# Fitting a helical minibinder around a carrier-protein serine

A serine at the start of a helix, between an aspartate and a leucine, is the landmark of this site on a phosphopantetheine-binding protein from Streptomyces aureocirculatus. In this protein family, the serine of that motif typically carries the phosphopantetheine arm.

Target sequence: GAARAYVPPSTPQEQQLCDLVAQVLKVERVGMSDDFFDLGGDSLLATRLASRIGKTLGAGVPIRAVFEADDIAALARTVRNASSTRRPKLRRISRSAPTG

Starting minibinder, 77 residues: SEEEEEEDEAFFRERLERIFEIIEERGAAPDEAAKIEALIRVEAEYLEEGIYKSSAQRKLFFKVFFDLLDEWKRRNQ

Predicted structure:
């Protein structure tokens, strides 16, 4: 219904996410309380957003997370959790035989 | 209401199950990407036709899709 109050991002990662969402949706500004689909998102744009989050923010977010998020804040929590996995920036994961 | 939500859920589920069946019959490598592509097409049709009466109904459609996708993944894992 009524326009939602703008809630600004409060961390650099949240700012990056809001900027990315704004770019994908081609809108001027996205706040933490906004709903991606209420702002004009659709399934195609949701898949693009998930891909962009992975490439730009280094966070492997499953596509379902974009669809499930009721607002950008919920999506930001998923992104934060995914980026905190802290895999080294190496090309491969534990190739040596750690059981040995 | 719960009755209305159950009817909407059944409507969405029947359509999506049929689509999943078609993909499985035709797919050289039936996978998640083919099902996501179908989601994109069906939602675009529903948006154009004005099927959704509320954002809650649209979110229910997404929920049904991903529940079916999870069921499919479990059967194929």
């Amino acid at each position: 219904g009524a326009a939602r109050a703008y809630v600004p991002p409060s961390t650099p990662q949240e700012q990056q996410l809001c900027d990315l969402v704004a770019q994908v949706l081609k809108v001027e500004r996205v706040g933490m309380s906004d709903d991606f689909f209420d702002l004009g998102g659709d399934s195609l744009l949701a898949t693009r957003l998930a891909s962009r989050i992975g490439k730009t923010l280094g966070a492997g977010v499953p596509i379902r997370a974009v669809f499930e998020a009721d607002d950008i804040a919920a999506l930001a929590r998923t992104v934060r959790n995914a980026s905190s996995t802290r895999r080294p920036k190496l090309r491969r994961i534990s190739r040596s035989a750690p059981t040995g | 209401s719960e009755e209305e939500e159950e009817e909407d859920e059944a409507f969405f589920r029947e359509r999506l199950e049929r689509i999943f069946e078609i993909i499985e019959e035709r797919g050289a490598a039936p996978d998640e990407a083919a099902k996501i592509e179908a989601l994109i097409r069906v939602e675009a049709e529903y948006l154009e036709e004005g099927i959704y009466k509320s954002s809650a109904q649209r979110k229910l459609f997404f929920k049904v899709f991903f529940d079916l996708l999870d069921e499919w993944k479990r059967r194929n894992q």

All structures here are computed, and every effect on binding is a verdict drawn from a modelled interface, with nothing measured.

The landmark is target S43. From binder helix 2, E43 hydrogen-bonds to it while L39 and I40 rest against it. Binder helix 3 lays F62 and F66 over an aromatic patch formed by target F37 and F67, and makes salt bridges to target D35 and R64. Below, target residues are always labelled as such, and all others belong to the binder. Each mutant is compared with the parent sequence, meaning the best design up to that point.

## Mutant 1

R58→E + K63→A + F66→L ranks far worse than the parent sequence. On helix 3, R58 lies against target F37 and hydrogen-bonds to the backbone of target G41, K63 grazes target R64, and F66 covers target R64 and F67. The mutant cannot be placed reliably, so its contacts are unknown. Glutamate cannot donate arginine's hydrogen bond and leucine offers no aromatic face, and either could matter.

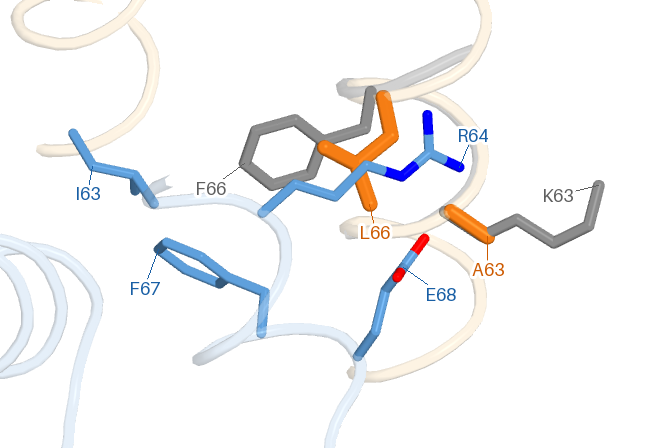
F66→L and K63→A laid onto the parent's pose near target R64 and F67, with old side chains gray, new ones orange and target residues blue. Each close-up shows one of several predicted models, with close polar atoms joined by dashes; a bond that most other predictions lack is treated as absent in the text.

## Mutant 2

With I40→S + D70→Q, predicted affinity falls sharply. In the parent, I40 on helix 2 sits against target S43 and L44, and D70 on helix 3 forms a salt bridge with target R64. No dependable complex emerges for the mutant. Serine probably leaves the target leucine uncovered, while neutral glutamine gives up the charge pairing.

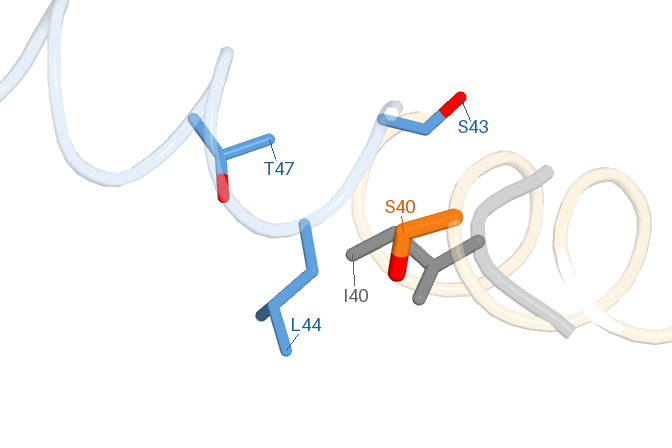
I40→S overlaid on the parent's pose, beside target S43, L44 and T47.

## Mutant 3

F62→W + D67→E comes out far behind in the prediction. W62 still meets target F37 and F67, but E67 does not keep the aspartate's salt bridge to target R64. Elsewhere, L39 loses target F67 and R58 loses its hydrogen bond to target G41. These wider losses suggest that the bulkier indole disturbs the fit, although its effect cannot be separated from that of E67.

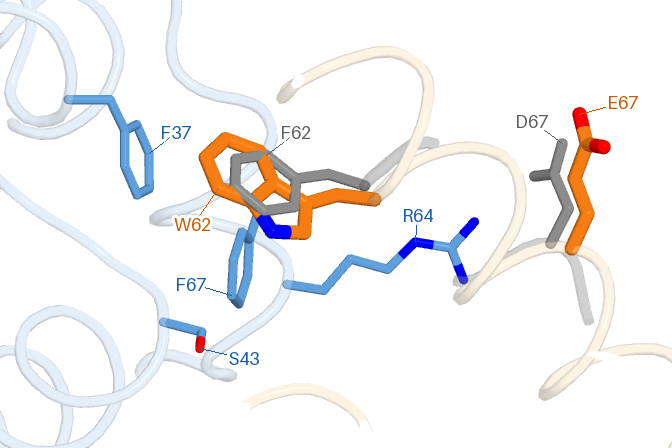
F62→W and D67→E with target F37, S43, R64 and F67.

## Mutant 4

E43→H + S55→P + F66→Y + D70→Q gives a large predicted loss, and the binder's position becomes uncertain. The parent's E43 hydrogen-bonds to the backbone and side chain of target S43, a job that suits a forked carboxylate better than a histidine ring. S55 only brushes target D38, but proline could alter helix 3. The swaps at F66 and D70 also change partners of target R64, leaving several plausible causes.

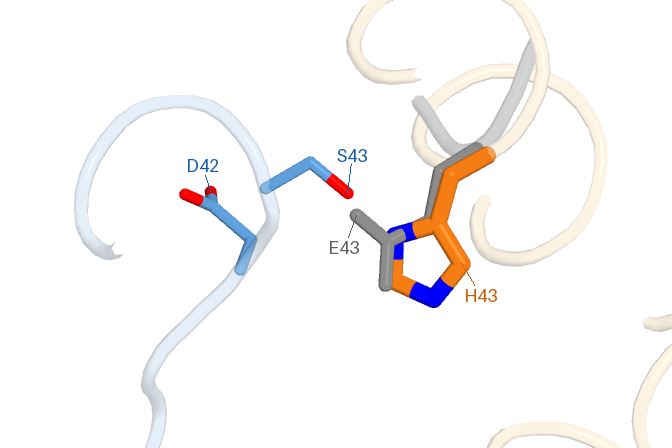
E43→H superimposed on the parent's pose at target D42 and S43.

## Mutant 5

I23→L + E49→L leaves predicted affinity about level. Neither position 23 on helix 1 nor position 49 on helix 2 keeps a lasting contact with the target, before or after. The binder appears to tolerate both leucines without profiting from them, and the parent sequence stays.

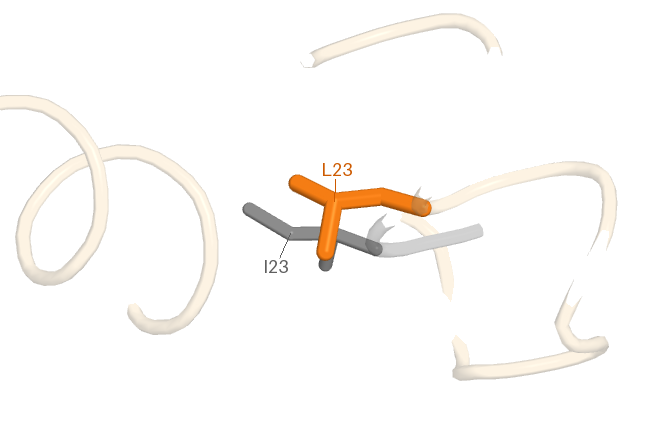
I23→L, with no target residue near enough to draw.

## Mutant 6

For L39→I + I40→L + R58→P + F66→Y, predicted affinity falls steeply. The parent's L39 spans target S43 and F67, next to I40 on target S43 and L44. Exchanging these isomers preserves hydrophobicity but moves the branch points. Proline removes the side chain that reaches target G41 and may distort helix 3, while tyrosine adds a hydroxyl near the aromatic patch. The modelled complex is too uncertain to distinguish these explanations.

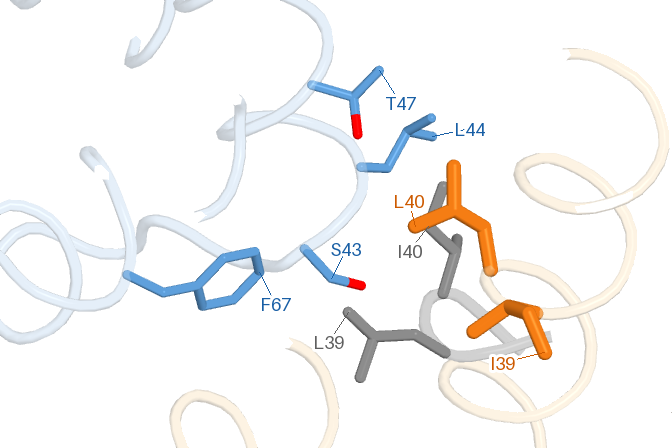
I40→L and L39→I alongside target S43, L44, T47 and F67.

## Mutant 7

L39→E + F66→D ranks far below the parent sequence, with no credible docked arrangement. Both original side chains lie against target F67, one from each binding helix. Carboxylates are costly to strip of water beside a phenyl ring, which probably outweighs any attraction between D66 and target R64.

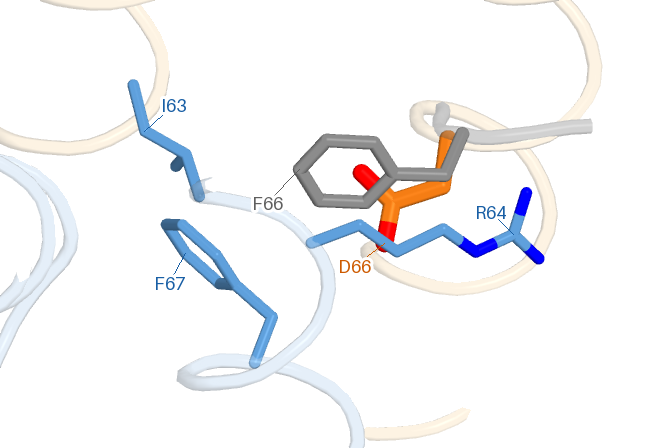
F66→D placed on the parent's pose among target I63, R64 and F67.

## Mutant 8

With S55→T + F62→Y + D67→T, predicted affinity rises, and this becomes the parent sequence. Where S55 only skimmed target D38, T55 nestles against target F37 and D38, plausibly helped by its extra methyl group. Y62 keeps the ring contacts with target F37 and F67. T67 gives up the salt bridge to target R64, so that bridge looks dispensable here, which points toward tryptophan as the trouble in mutant 3. The gain belongs to the three helix 3 swaps together.

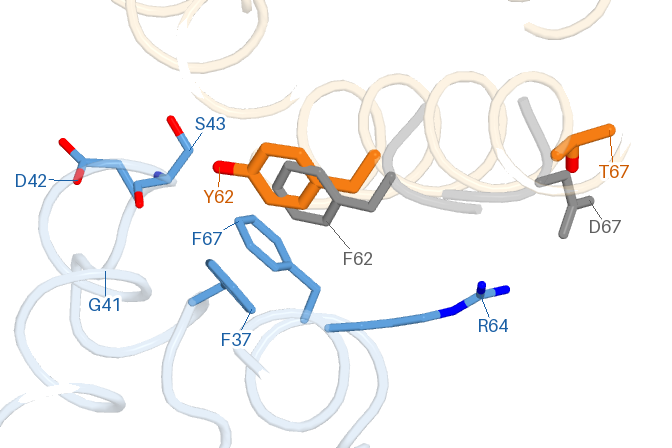
F62→Y and D67→T, with target residues including F37, R64 and F67.

## Mutant 9

E43→A + R58→Q + Y62→H + D70→K produces a large predicted loss and no trustworthy placement. Alanine cannot reproduce the hydrogen bonds to target S43, and histidine offers target F37 and F67 a smaller, more polar ring. Lysine puts a positive charge where D70 paired with target R64. Among these changes, the effect of replacing R58, the donor to target G41, cannot be read.

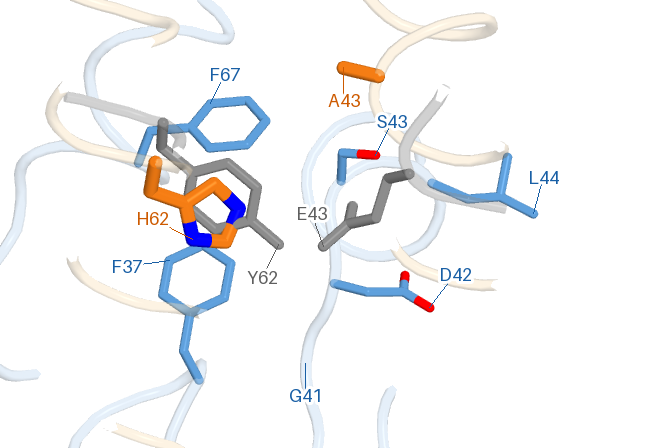
E43→A and Y62→H mapped onto the parent's pose near target F37, D42, S43 and F67.

## Mutant 10

E6→A + W72→A comes out ahead in the prediction, and both swaps are carried forward. Position 6 on helix 1 and position 72 on helix 3 make no persistent target contact in either design, so contacts do not explain the gain. Alanine favors helices, and an indirect effect on the binder's fold is possible.

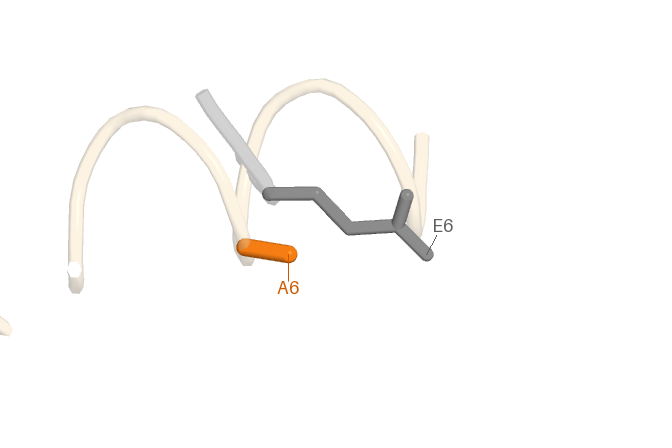
E6→A, too far from the target for any of its residues to appear.

## Mutant 11

I36→F + E43→G ranks much worse, and the binder adopts a different pose. On helix 2, I36 had a glancing contact with target T47, while E43 lay against target D42 and hydrogen-bonded to target S43. Neither replacement holds on to the target. Glycine removes the carboxylate and tends to loosen helices, so a lost anchor is a reasonable reading, though the bulk of F36 may contribute.

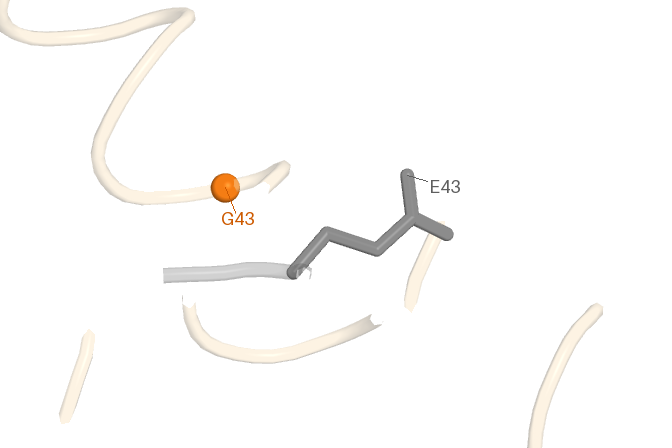
E43→G with the old binder laid onto the new pose and no target residue within drawing range.

## Mutant 12

R58→A + Y62→V makes predicted affinity fall a long way. The parent uses R58 to reach the backbone of target G41 and Y62 to bridge target F37 and F67. The mutant's docking is unresolved, but both new side chains are probably too short for those roles, and valine is also a poor helix former.

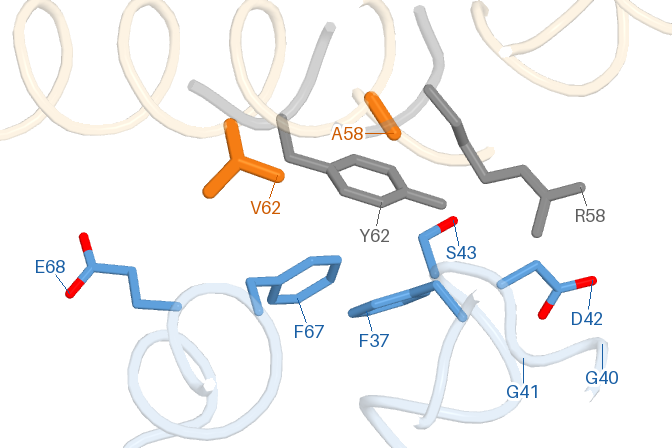
Y62→V and R58→A set on the parent's pose by target F37, G41 and F67.

## Mutant 13

I40→Q + L47→N + R58→K + K59→E finishes far behind in the prediction, without a well-defined complex. K59 normally leans on target F37 and forms a salt bridge with target D35, which glutamate would be expected to repel. Polar amides replace I40, the partner of target L44, and L47, which just reaches target D42. Lysine at 58 retains the charge but may miss the hydrogen bond to target G41.

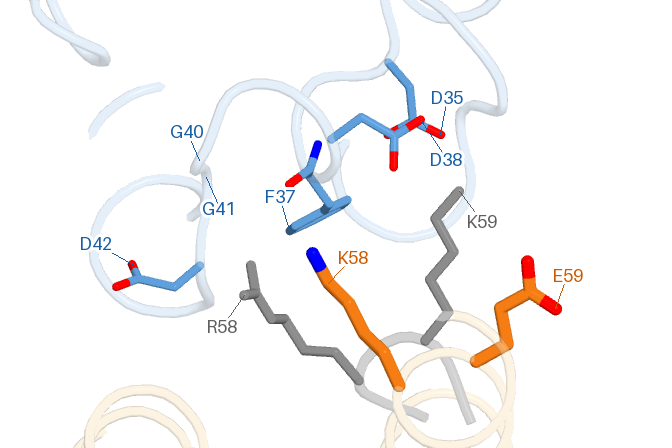
R58→K and K59→E overlaid on the parent's pose near target D35, F37, D38 and G41.

## Mutant 14

The result of L39→K + E43→I + F66→L is a large predicted loss. Lysine brings charge to the position touching target S43 and F67, isoleucine offers no side-chain acceptor for target S43, and leucine replaces the ring against target R64 and F67. No reliable pose shows the new contacts, but the polar and nonpolar pattern of helix 2 now looks reversed relative to the target.

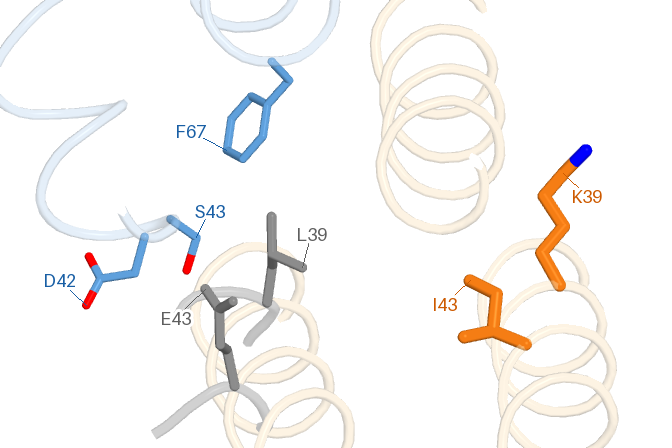
E43→I and L39→K on the parent's pose, with target D42, S43 and F67.

## Mutant 15

L47→V + T55→V ranks about even with the parent sequence and is not kept. V47 drops the faint contact with target D42. V55 still touches target F37 but loses the contact and hydrogen bond that T55 makes with target D38 in this parent. K73 also comes near the like-charged target R64. Since valine mimics threonine's shape, the tie suggests that a small branched side chain matters more at 55 than the hydroxyl.

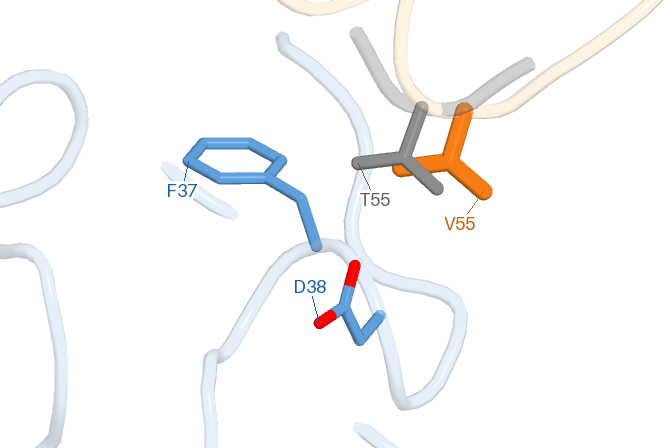
T55→V next to target F37 and D38.

## Mutant 16

With L39→S + R58→M + K59→M + F66→K, predicted affinity falls heavily and the binder finds no convincing seat. The methionines keep long side chains but cannot supply the hydrogen bond to target G41 or the salt bridge to target D35. Serine and lysine probably uncover target F67, and K66 may also repel target R64.

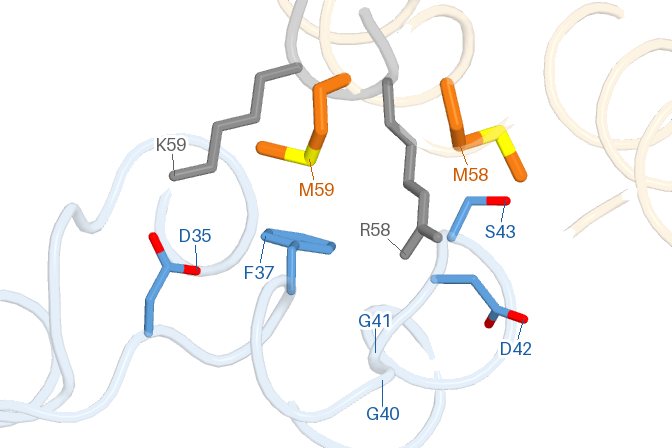
K59→M and R58→M superimposed on the parent's pose beside target D35, F37 and G41.

## Mutant 17

E17→T + I19→V + E45→R + R58→Q gives a predicted gain and becomes the parent sequence. Q58 preserves the hydrogen bond to the backbone of target G41 and adds contact with target F37, while L47 settles against target D42. A neutral donor thus seems sufficient at 58, suggesting that mutant 9 suffered from its other swaps. Positions 17 and 19 on helix 1 and 45 on helix 2 stay out of regular contact with the target, but may share the credit.

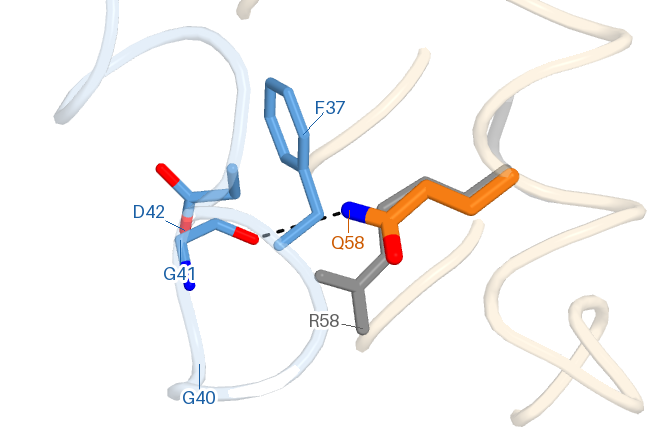
R58→Q with target F37, G40, G41 and D42.

## Mutant 18

E43→L + K59→R + F66→Y ranks far worse, and its binding geometry is undetermined. Leucine removes the close approach of like charges between E43 and target D42, but also the hydrogen bonds to target S43, which may be worth more. The other swaps look milder, yet could upset the fit of position 59 with target D35 and F37, or of 66 with target R64 and F67.

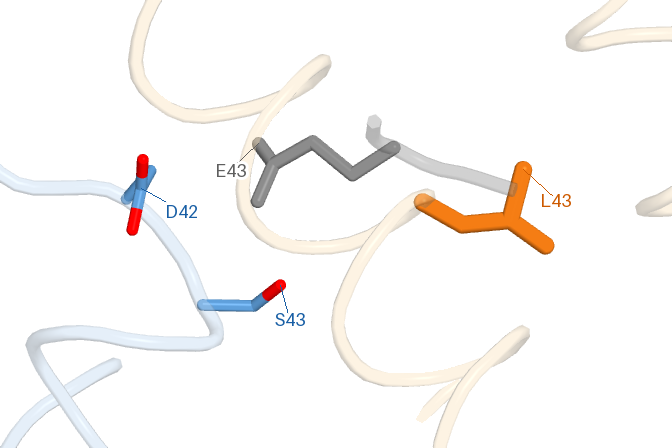
E43→L laid onto the parent's pose at target D42 and S43.

## Mutant 19

I40→Y + E43→R lands far behind in the prediction, with no firm placement. Arginine might attract target D42, but it cannot accept hydrogen bonds from target S43 as glutamate does. Tyrosine may also be too large for the space I40 fills against target S43 and L44.

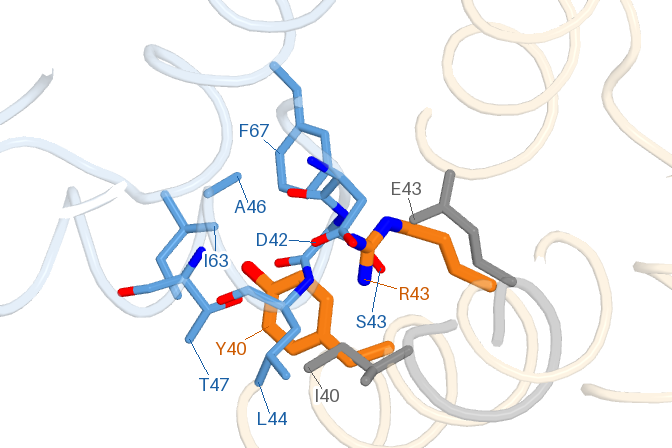
I40→Y and E43→R placed on the parent's pose, with target residues including D42, S43, L44 and T47.

## The final design

The best design is mutant 17, which ranks far better than the start in the prediction. It carries S55→T + F62→Y + D67→T from mutant 8, E6→A + W72→A from mutant 10, and its own E17→T + I19→V + E45→R + R58→Q.

Final sequence: SEEEEAEDEAFFRERLTRVFEIIEERGAAPDEAAKIEALIRVEARYLEEGIYKSTAQQKLFYKVFFTLLDEAKRRNQ

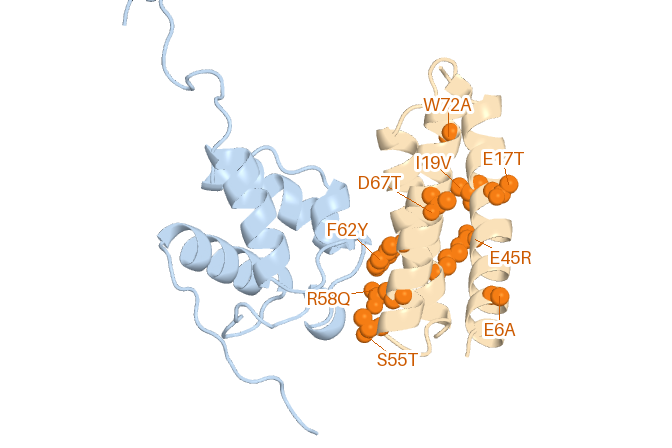
The whole final complex, with the target pale blue, the binder pale orange and side chains that differ from the start as orange spheres.

## What this target wants from a binder

Every mutant combines swaps, so preferences at single positions are inferences. On helix 2, the predictions favor glutamate at 43, whose carboxylate can accept hydrogen bonds from target S43 at the exposed start of a target helix, despite nearby target D42. They also favor leucine at 39 and isoleucine at 40, giving nonpolar cover to target S43, L44 and F67.

On helix 3, they favor phenylalanine or tyrosine at 62 across target F37 and F67, and phenylalanine at 66 against target R64 and F67. Around these rings belong a small branched residue at 55, a donor such as glutamine or arginine at 58 for target G41, and K59 and D70 to pair with target D35 and R64. An acid at 67 appears optional.

The changes to avoid are those seen only in large predicted losses: replacing E43, putting polar or charged side chains at 39, 40 or 66, using tryptophan, histidine or valine at 62, removing or reversing the charge at 59 or 70, and introducing proline into helix 3.